# Substitutions at a nanobody interface with a Bacteroidota response regulator

The nanobody covers a largely helical surface of its target, a DNA-binding response regulator from Bacteroidota. One helix presents methionine and aromatic side chains, and a neighbouring stretch is rich in glutamate. All structures and binding effects described here are computed, not measured.

Target sequence: MKKTRICITDDSQMFCYGIRSILEVKNRFEISEASSSNELFTLLKSTAVLPQLILLDVRLKKSGSLNGIQITRELKKTYPDLKIIILTSYDESEVLKEAMDSGADGFLPKEAVAEELVEAIDCVLSGQNYLGKTIPFHAISYAFKTQTKKLDQLTKAEKNVFFMICRGMLNSEIADNLHISIHTVETHRSNIKNKLLIKSDIDYLKIAIEENVEEIMQLYKIRKN

Starting nanobody: QVQLVESGGGLVQAGGSLRLSCAASGSISSINITGWYRQAPGKQRELVAAISSGGSTYYADSVKGRFTISRDNAKNTVYLQMNSLKPGDTAVYYCNLLDFGRGSYGEYWGQGTQVTVSS

This is the structural model for those sequences.
């Protein structure tokens, strides 16, 4: 029976041995290690058999190393099928957002590793994304807003007009409400149509529904179980 | 908060032995790794030996066969027995503990203990 090939990329020797210890108890993993971006890229270029998944620290301290988010972007370009779980002691909303935008398949706080790592690996290898159970909801909410990139293309003024259109307001009503001219409303509508590639009025509502925050709440409830 | 107290360093002639101790106090989860880094003047800190709470061990190639790490769970103490010491083993030895426990995750360092091996 072939073992699952995992590469651990972290510059802390103690942390790497901690992860190895957790995984080796399961007796189904074959583990390699890299302590820098250079070591990781060298390993991937020289190996006859690629790892199936990389556990990747966001912050590699070796001089000249790319950070884990930069490494993820590069690896997904070169090896689009390679699975990547980002590990971090850092839980800021912007780090999670950047990790998800980089194409990472999972994101796991280092404090959750002892309890969640094997589950995260199995989930990601099955083709699903994994978000660590201890990640605060506000970080998830922030990252998902940026995943729904359509509305981020709009200025604040354009967003106001977009939502008034979704409520069925006429151009004259929008102009009165915002204290702007009808010509300015028409300019905003044109920009919205171009940025969001809208073909008909129903598309406004479809886009608003697609970016519903409720999807994030459902994902969070499922992972809390 | 976890505090690490190192002891057992000192001056010893080449070929001699020393035993370092690292006693941990405070709240530590049952999932942890404790080990010893060393740093010689002008050099980077290197991991010398480590032991998990489950008893698995690691040794750097430079000390294999000469150094033995062990733990006493009742005393929350980790020992490094250093035999056949060489002048190249001269360094400050730092105890390091990595706690993987949920809610207690953290890394802790001792203040260091000097080991000097005379030729």
């Amino acid at each position: 029976m072939k073992k699952t090939r995992i590469c651990i990329t972290d510059d802390s020797q103690m942390f790497c041995y901690g992860i190895r210890s957790i995984l080796e108890v399961k007796n189904r993993f074959e583990i390699s290690e890299a302590s820098s971006s250079n070591e990781l890229f060298t390993l991937l270029k020289s190996t006859a058999v690629l790892p199936q998944l990389i556990l990747l620290d966001v912050r590699l301290k070796k001089s000249g190393s790319l950070n884990g988010i930069q490494i993820t972007r590069e690896l997904k370009k070169t090896y689009p099928d390679l699975k990547i779980i980002i590990l971090t002691s850092y839980d800021e909303s912007e780090v999670l957002k950047e990790a998800m935008d980089s194409g990472a398949d999972g994101f796991l706080p280092k404090e959750a590793v002892a309890e969640e790592l094997v589950e995260a690996i199995d989930c990601v290898l099955s083709g699903q994304n994994y978000l660590g159970k201890t990640i605060p909801f506000h970080a998830i909410s922030y990252a998902f807003k940026t995943q729904t990139k359509k509305l981020d293309q709009l200025t604040k003024a354009e967003k106001n007009v977009f939502f008034m259109i979704c409520r069925g307001m006429l151009n004259s009503e929008i102009a009165d409400n915002l204290h702007i001219s009808i010509h300015t409303v028409e300019t905003h509508r044109s920009n919205i149509k171009n940025k969001l590639l809208i073909k008909s009025d129903i598309d406004y509502l479809k886009i608003a529904i697609e970016e519903n925050v409720e999807e994030i709440m459902q994902l969070y409830k499922i992972r809390k179980n | 908060q976890v505090q690490l107290v190192e002891s057992g360093g000192g001056l010893v002639q080449a070929g001699g032995s020393l035993r370092l101790s690292c006693a941990a106090s405070g709240s530590i989860s049952s999932i942890n790794i404790t080990g010893w880094y060393r740093q010689a003047p002008g050099k980077q800190r290197e991991l010398v030996a480590a032991i998990s709470s489950g008893g698995s061990t690691y040794y750097a190639d430079s000390v294999k066969g000469r150094f033995t790490i062990s733990r006493d769970n009742a005393k929350n103490t980790v020992y490094l027995q250093m035999n056949s010491l060489k002048p190249g083993d001269t360094a400050v030895y730092y105890c390091n503990l990595l706690d993987f426990g949920r809610g207690s995750y953290g890394e802790y360092w001792g203040q260091g203990t000097q080991v000097t091996v005379s030729s």

Numbering is sequential along each chain rather than by an antibody scheme. Each candidate is made from, and compared with, the best design so far, called the reference.

## The Met14–Tyr17 face of the target

Ser52→Thr adds a methyl group to a binder CDR2 serine that grazes target Ser21. Under this substitution, predicted binding is worse. No reliable pose emerges, so crowding by the branched side chain is only a possible explanation.

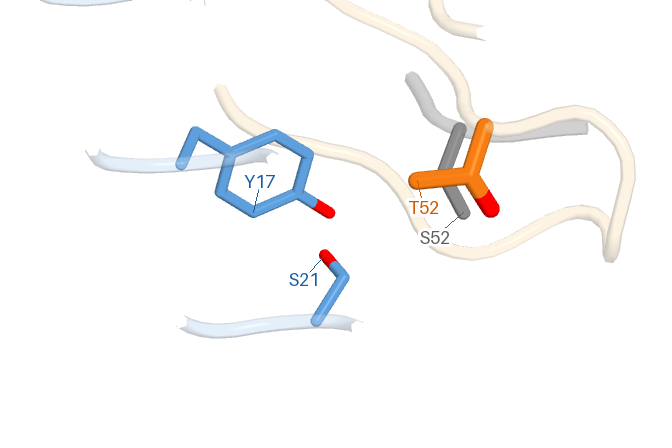
Ser52→Thr near target Tyr17 and Ser21, with the old side chain gray, the new one orange and target residues blue. Only one of the repeated predictions is pictured each time, with dashes for its possible hydrogen bonds; the text counts only contacts that most of the models share.

Ile33→Ala shortens a CDR1 side chain that rests on target Met14, Tyr17 and Gly18. The variant shows improved predicted binding and becomes the reference. Ala33 touches only target Tyr17, which gains hydrogen bonds from binder Ser56 and the Ser52 backbone, as well as packing from Ser52. Removing bulk probably lets CDR2 settle against the tyrosine.

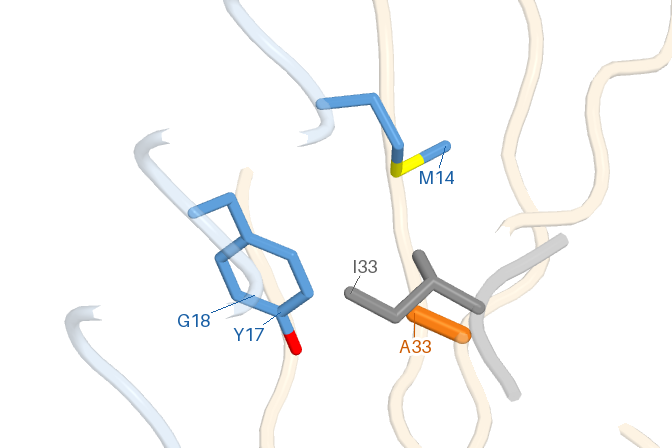
Ile33→Ala with target Met14, Tyr17 and Gly18.

Glu107→Gln neutralizes a CDR3 residue in marginal contact with target Ser12 and Met14. In this variant, the modelled interaction is greatly weakened. The complex cannot be placed with confidence, and the glutamate's sparse contacts do not explain so large a loss.

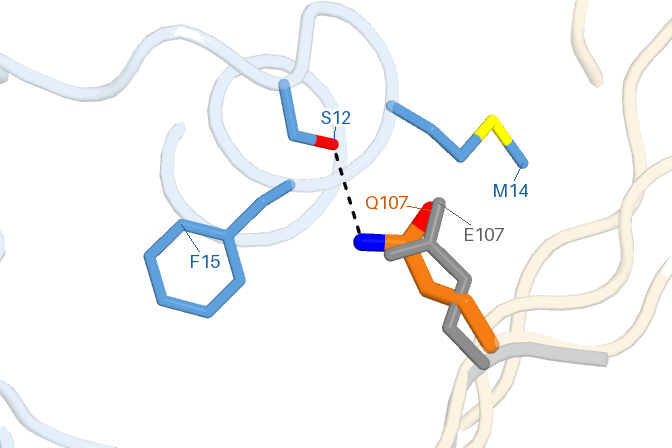
Glu107→Gln with target Ser12, Met14 and Phe15.

Ala50→Ser adds a hydroxyl where CDR2 lies against target Met14 and Tyr17. The reference is predicted to remain much the better binder. The candidate has no dependable pose, perhaps because burying a hydroxyl here costs water contacts that nothing replaces.

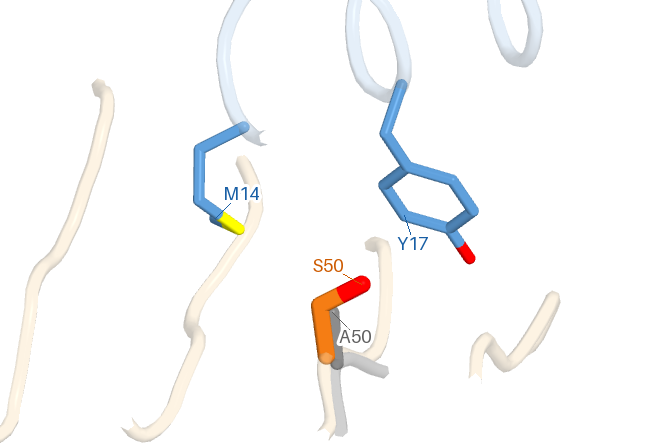
Ala50→Ser with target Met14 and Tyr17.

## CDR3 and the CDR2 flank

Thr57→Ser + Ser104→Tyr alters a CDR2 residue that brushes target Tyr17 and a CDR3 residue with no stable target contact. This candidate is expected to bind more tightly, and both substitutions are carried forward. Ser57 remains peripheral, Tyr104 forms a main-chain hydrogen bond with target Glu111, and binder Ile31 reaches target Ile22. The new bond may help anchor CDR3, although neither substitution is tested alone.

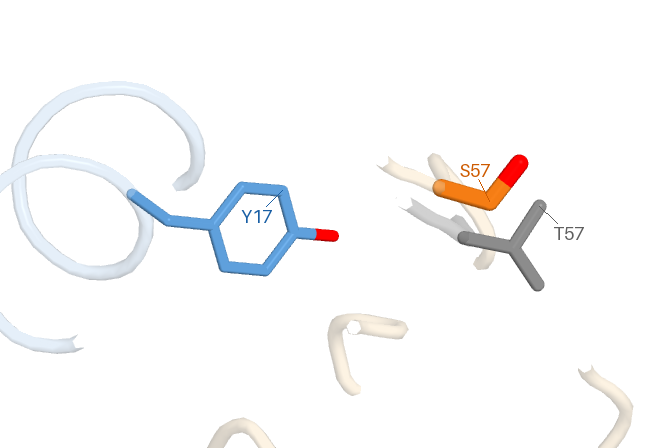
Thr57→Ser with target Tyr17.

Tyr105→Lys replaces a CDR3 ring that lies on target Phe15, Lys110 and Glu111. Computed affinity is far lower than that of the reference, and no convincing pose is found. Lysine could in principle pair with the glutamate, but apparently cannot replace the ring's broad packing surface.

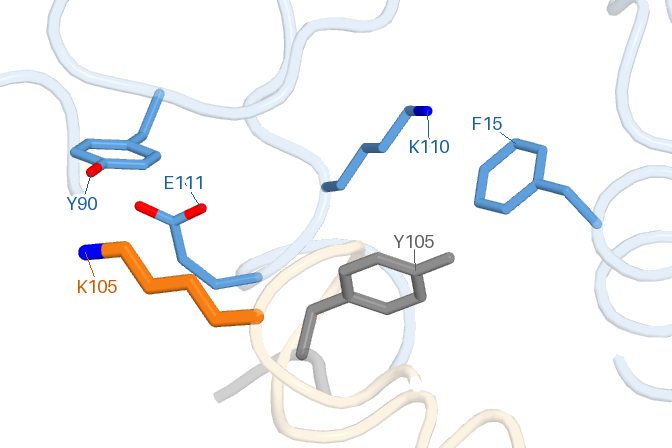
Tyr105→Lys, laid onto the reference pose, with target Phe15, Tyr90, Lys110 and Glu111.

Tyr104→Pro changes the residue whose backbone bonds to target Glu111. Under this substitution, predicted binding is far worse. Pro104 lies against target Ser89 and the bond is gone. Binder Phe100 gains target Ala114, but binder Ile31, Arg102 and Tyr105 lose their packing with target Ile22, Glu115 and Phe15, respectively. Proline lacks an amide hydrogen and restricts the backbone, which probably reshapes the loop.

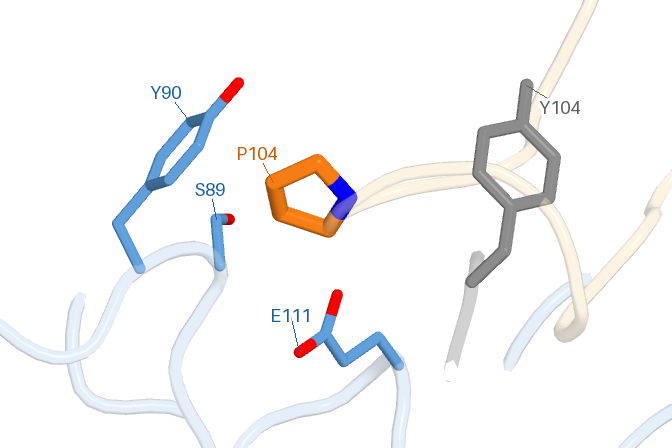
Tyr104→Pro with target Ser89, Tyr90 and Glu111, the old binder laid onto the new pose.

Phe100→Ile + Tyr105→Leu makes two CDR3 aromatics aliphatic. Phe100 contacts target Phe15, Gly18, Ile22 and Val113, while Tyr105 covers target Phe15, Lys110 and Glu111. The variant shows reduced predicted binding. Leu105 keeps the same partners, whereas Ile100 trades target Phe15 and Val113 for Ala114. New backbone bonds from binder Gly103 to target Glu111 and Glu115 do not compensate. The rings may fill this surface better, but their separate contributions are unresolved.

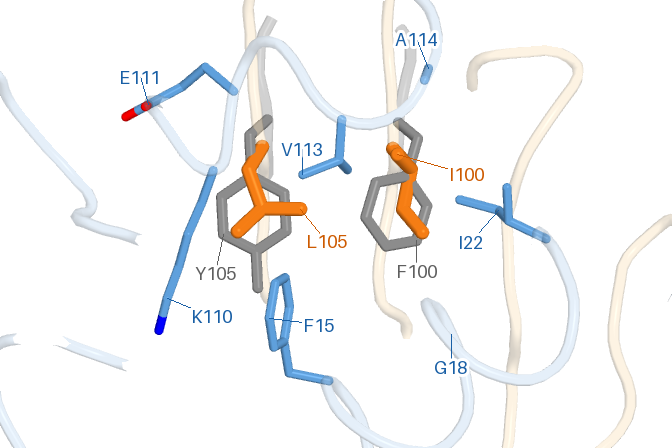
Phe100→Ile + Tyr105→Leu with target Phe15, Gly18, Ile22, Lys110, Glu111, Val113 and Ala114, the old binder laid onto the new pose.

Ala50→Asp places a carboxylate at the CDR2 position that meets target Met14 and Tyr17. The modelled interaction is severely weakened, with no reliable pose. As with serine, a larger and more polar group seems ill suited to this close, nonpolar contact.

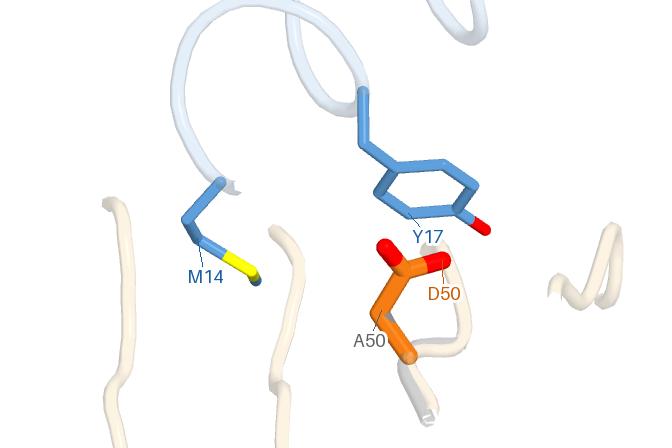
Ala50→Asp, laid onto the reference pose, with target Met14 and Tyr17.

Ser57→Asp introduces a charge where CDR2 only skims target Tyr17. The reference is predicted to remain the better binder. Asp57 makes the same glancing contact, so the contacts leave the loss unexplained.

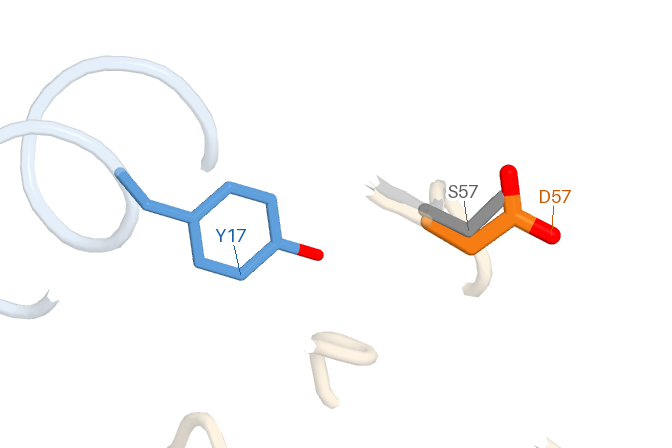
Ser57→Asp with target Tyr17.

## Around target Glu111 and Tyr17

Tyr104→Arg puts a positive side chain on the residue that pairs with the backbone of target Glu111. The candidate is expected to bind less tightly. Arg104 hardly reaches the glutamate, and the backbone bond disappears. Binder Phe100 loses target Phe15 and Val113, binder Ile31 moves from target Ile22 to Ala114, and binder Tyr37 gains contacts with target Gln13. Together these suggest a shift to a poorer fit.

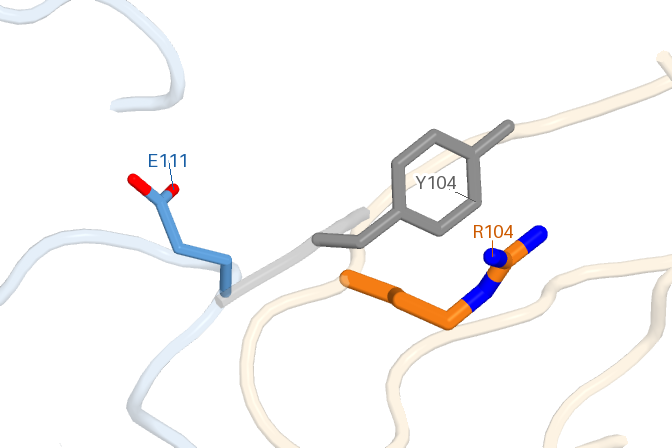
Tyr104→Arg with target Glu111, the old binder laid onto the new pose.

Tyr104→Lys brings another cation to the same main-chain contact with target Glu111. Computed affinity is far lower. Lys104 also loses the bond and forms no salt bridge. Proline, arginine and lysine all forfeit this backbone pairing, so tyrosine may favor the loop shape that permits it.

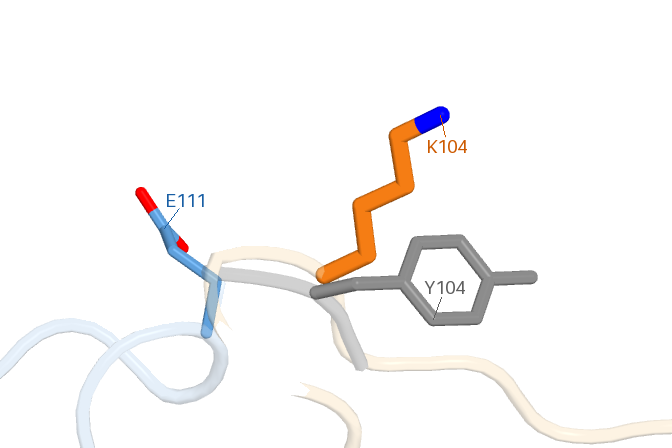
Tyr104→Lys with target Glu111.

Gly103→Asn adds a side chain to a CDR3 residue that lightly touches target Glu111 and Glu115. Under this substitution, predicted binding is better, and the candidate becomes the reference. The Asn103 backbone hydrogen-bonds to the target's Glu111 backbone and to its His179, while the side chain bonds to the backbone of target Asp176. Bridging two target segments probably secures the loop.

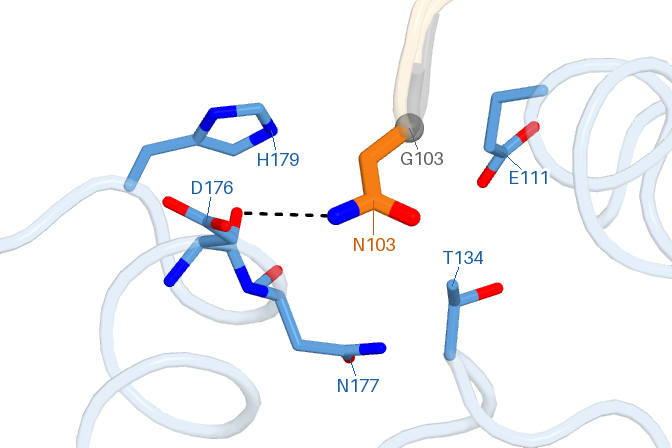
Gly103→Asn with target Glu111, Thr134, Asp176, Asn177 and His179, the old binder laid onto the new pose.

Tyr105→Ser removes the ring that covers target Phe15, Lys110 and Glu111 while retaining a hydroxyl. The variant shows sharply reduced predicted binding. Ser105 has no lasting target contact, binder Tyr104 loses its bond to target Glu111, and packing against target Ile19 and Ile22 is reduced. New contacts with target Ser12, Met14 and Ala114 do not make up for this. The ring likely both packs on the target and positions its neighbours.

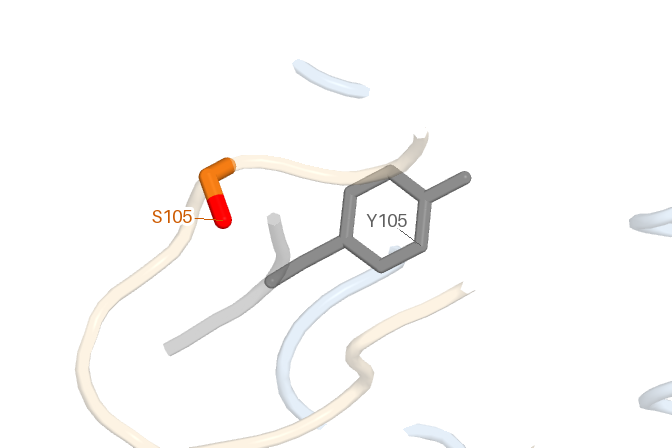
Tyr105→Ser, the old binder laid onto the new pose, with no target residue close enough to draw.

Ser52→Gly removes a CDR2 side chain from a residue that packs against target Tyr17 and bonds to it through the backbone. The modelled interaction is preserved at about the same strength, and the reference is retained. Gly52 keeps the backbone bond, although the packing and a hydrogen bond from the binder's Ser56 side chain are lost. Given the threonine result, small size may matter more here than the hydroxyl.

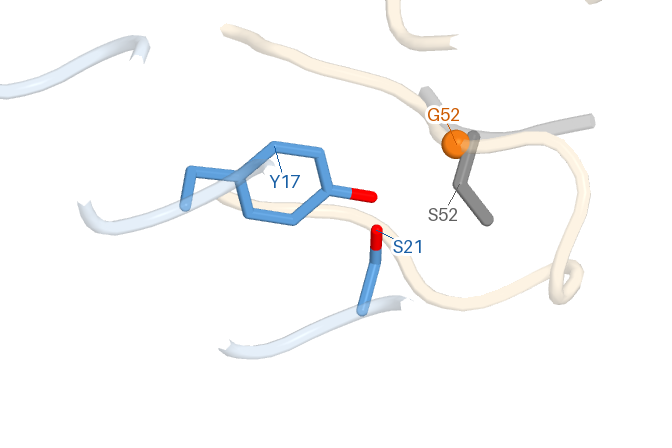
Ser52→Gly with target Tyr17 and Ser21.

Asn103→Lys replaces the residue linking target Glu111, Asp176 and His179. The reference is predicted to remain by far the better binder. Lys103 makes no persistent target contact, and binder Phe100 loses target Ile19. Hydrogen-bond geometry appears to count for more here than a charge opposite to the target's.

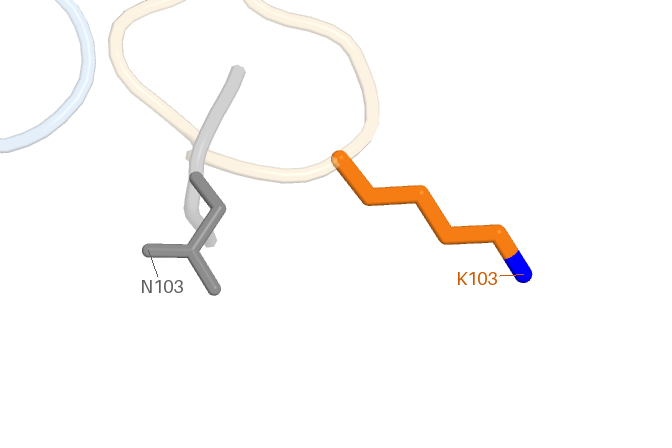
Asn103→Lys, the old binder laid onto the new pose, with no target residue close enough to draw.

## The whole interface

The best design carries Ile33→Ala + Thr57→Ser + Gly103→Asn + Ser104→Tyr. Its predicted binding is far better than that of the starting nanobody, and its interface is modelled with confidence.

Final nanobody: QVQLVESGGGLVQAGGSLRLSCAASGSISSINATGWYRQAPGKQRELVAAISSGGSSYYADSVKGRFTISRDNAKNTVYLQMNSLKPGDTAVYYCNLLDFGRNYYGEYWGQGTQVTVSS

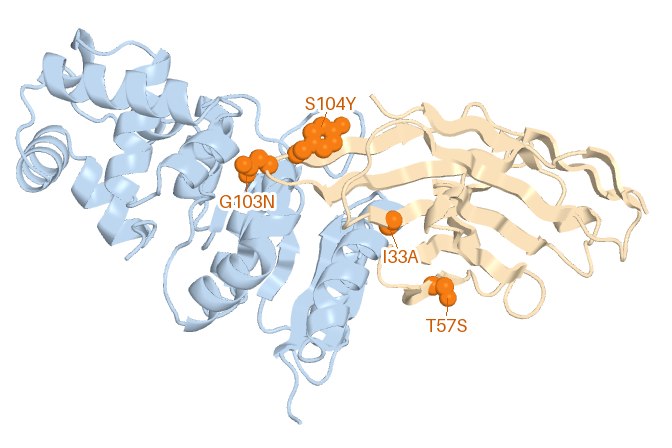
The final complex, with the target pale blue, the binder pale orange and side chains that differ from the start as orange spheres.

Against target Met14 and Tyr17, the predictions favor small binder residues: alanine at 33 and 50, and serine or glycine at 52. Binder Tyr37, Leu47, Tyr58 and Leu98 supply the surrounding packing, although they are not varied. Around target Phe15, the predictions favor the binder aromatics Phe100 and Tyr105, with the evidence for Phe100 limited to a double substitution.

Along the acidic edge, the favored binder pairs with the backbone of target Glu111 through Asn103 and Tyr104, while its Arg102 forms salt bridges with target Glu115 and Asp176. Binder Glu107 is best retained, for reasons the contacts do not reveal. The predictions disfavor polar groups at binder position 50, threonine at 52, aspartate at 57, proline or arginine at 104, serine at 105, and lysine anywhere from 103 to 105, despite the target's nearby glutamates.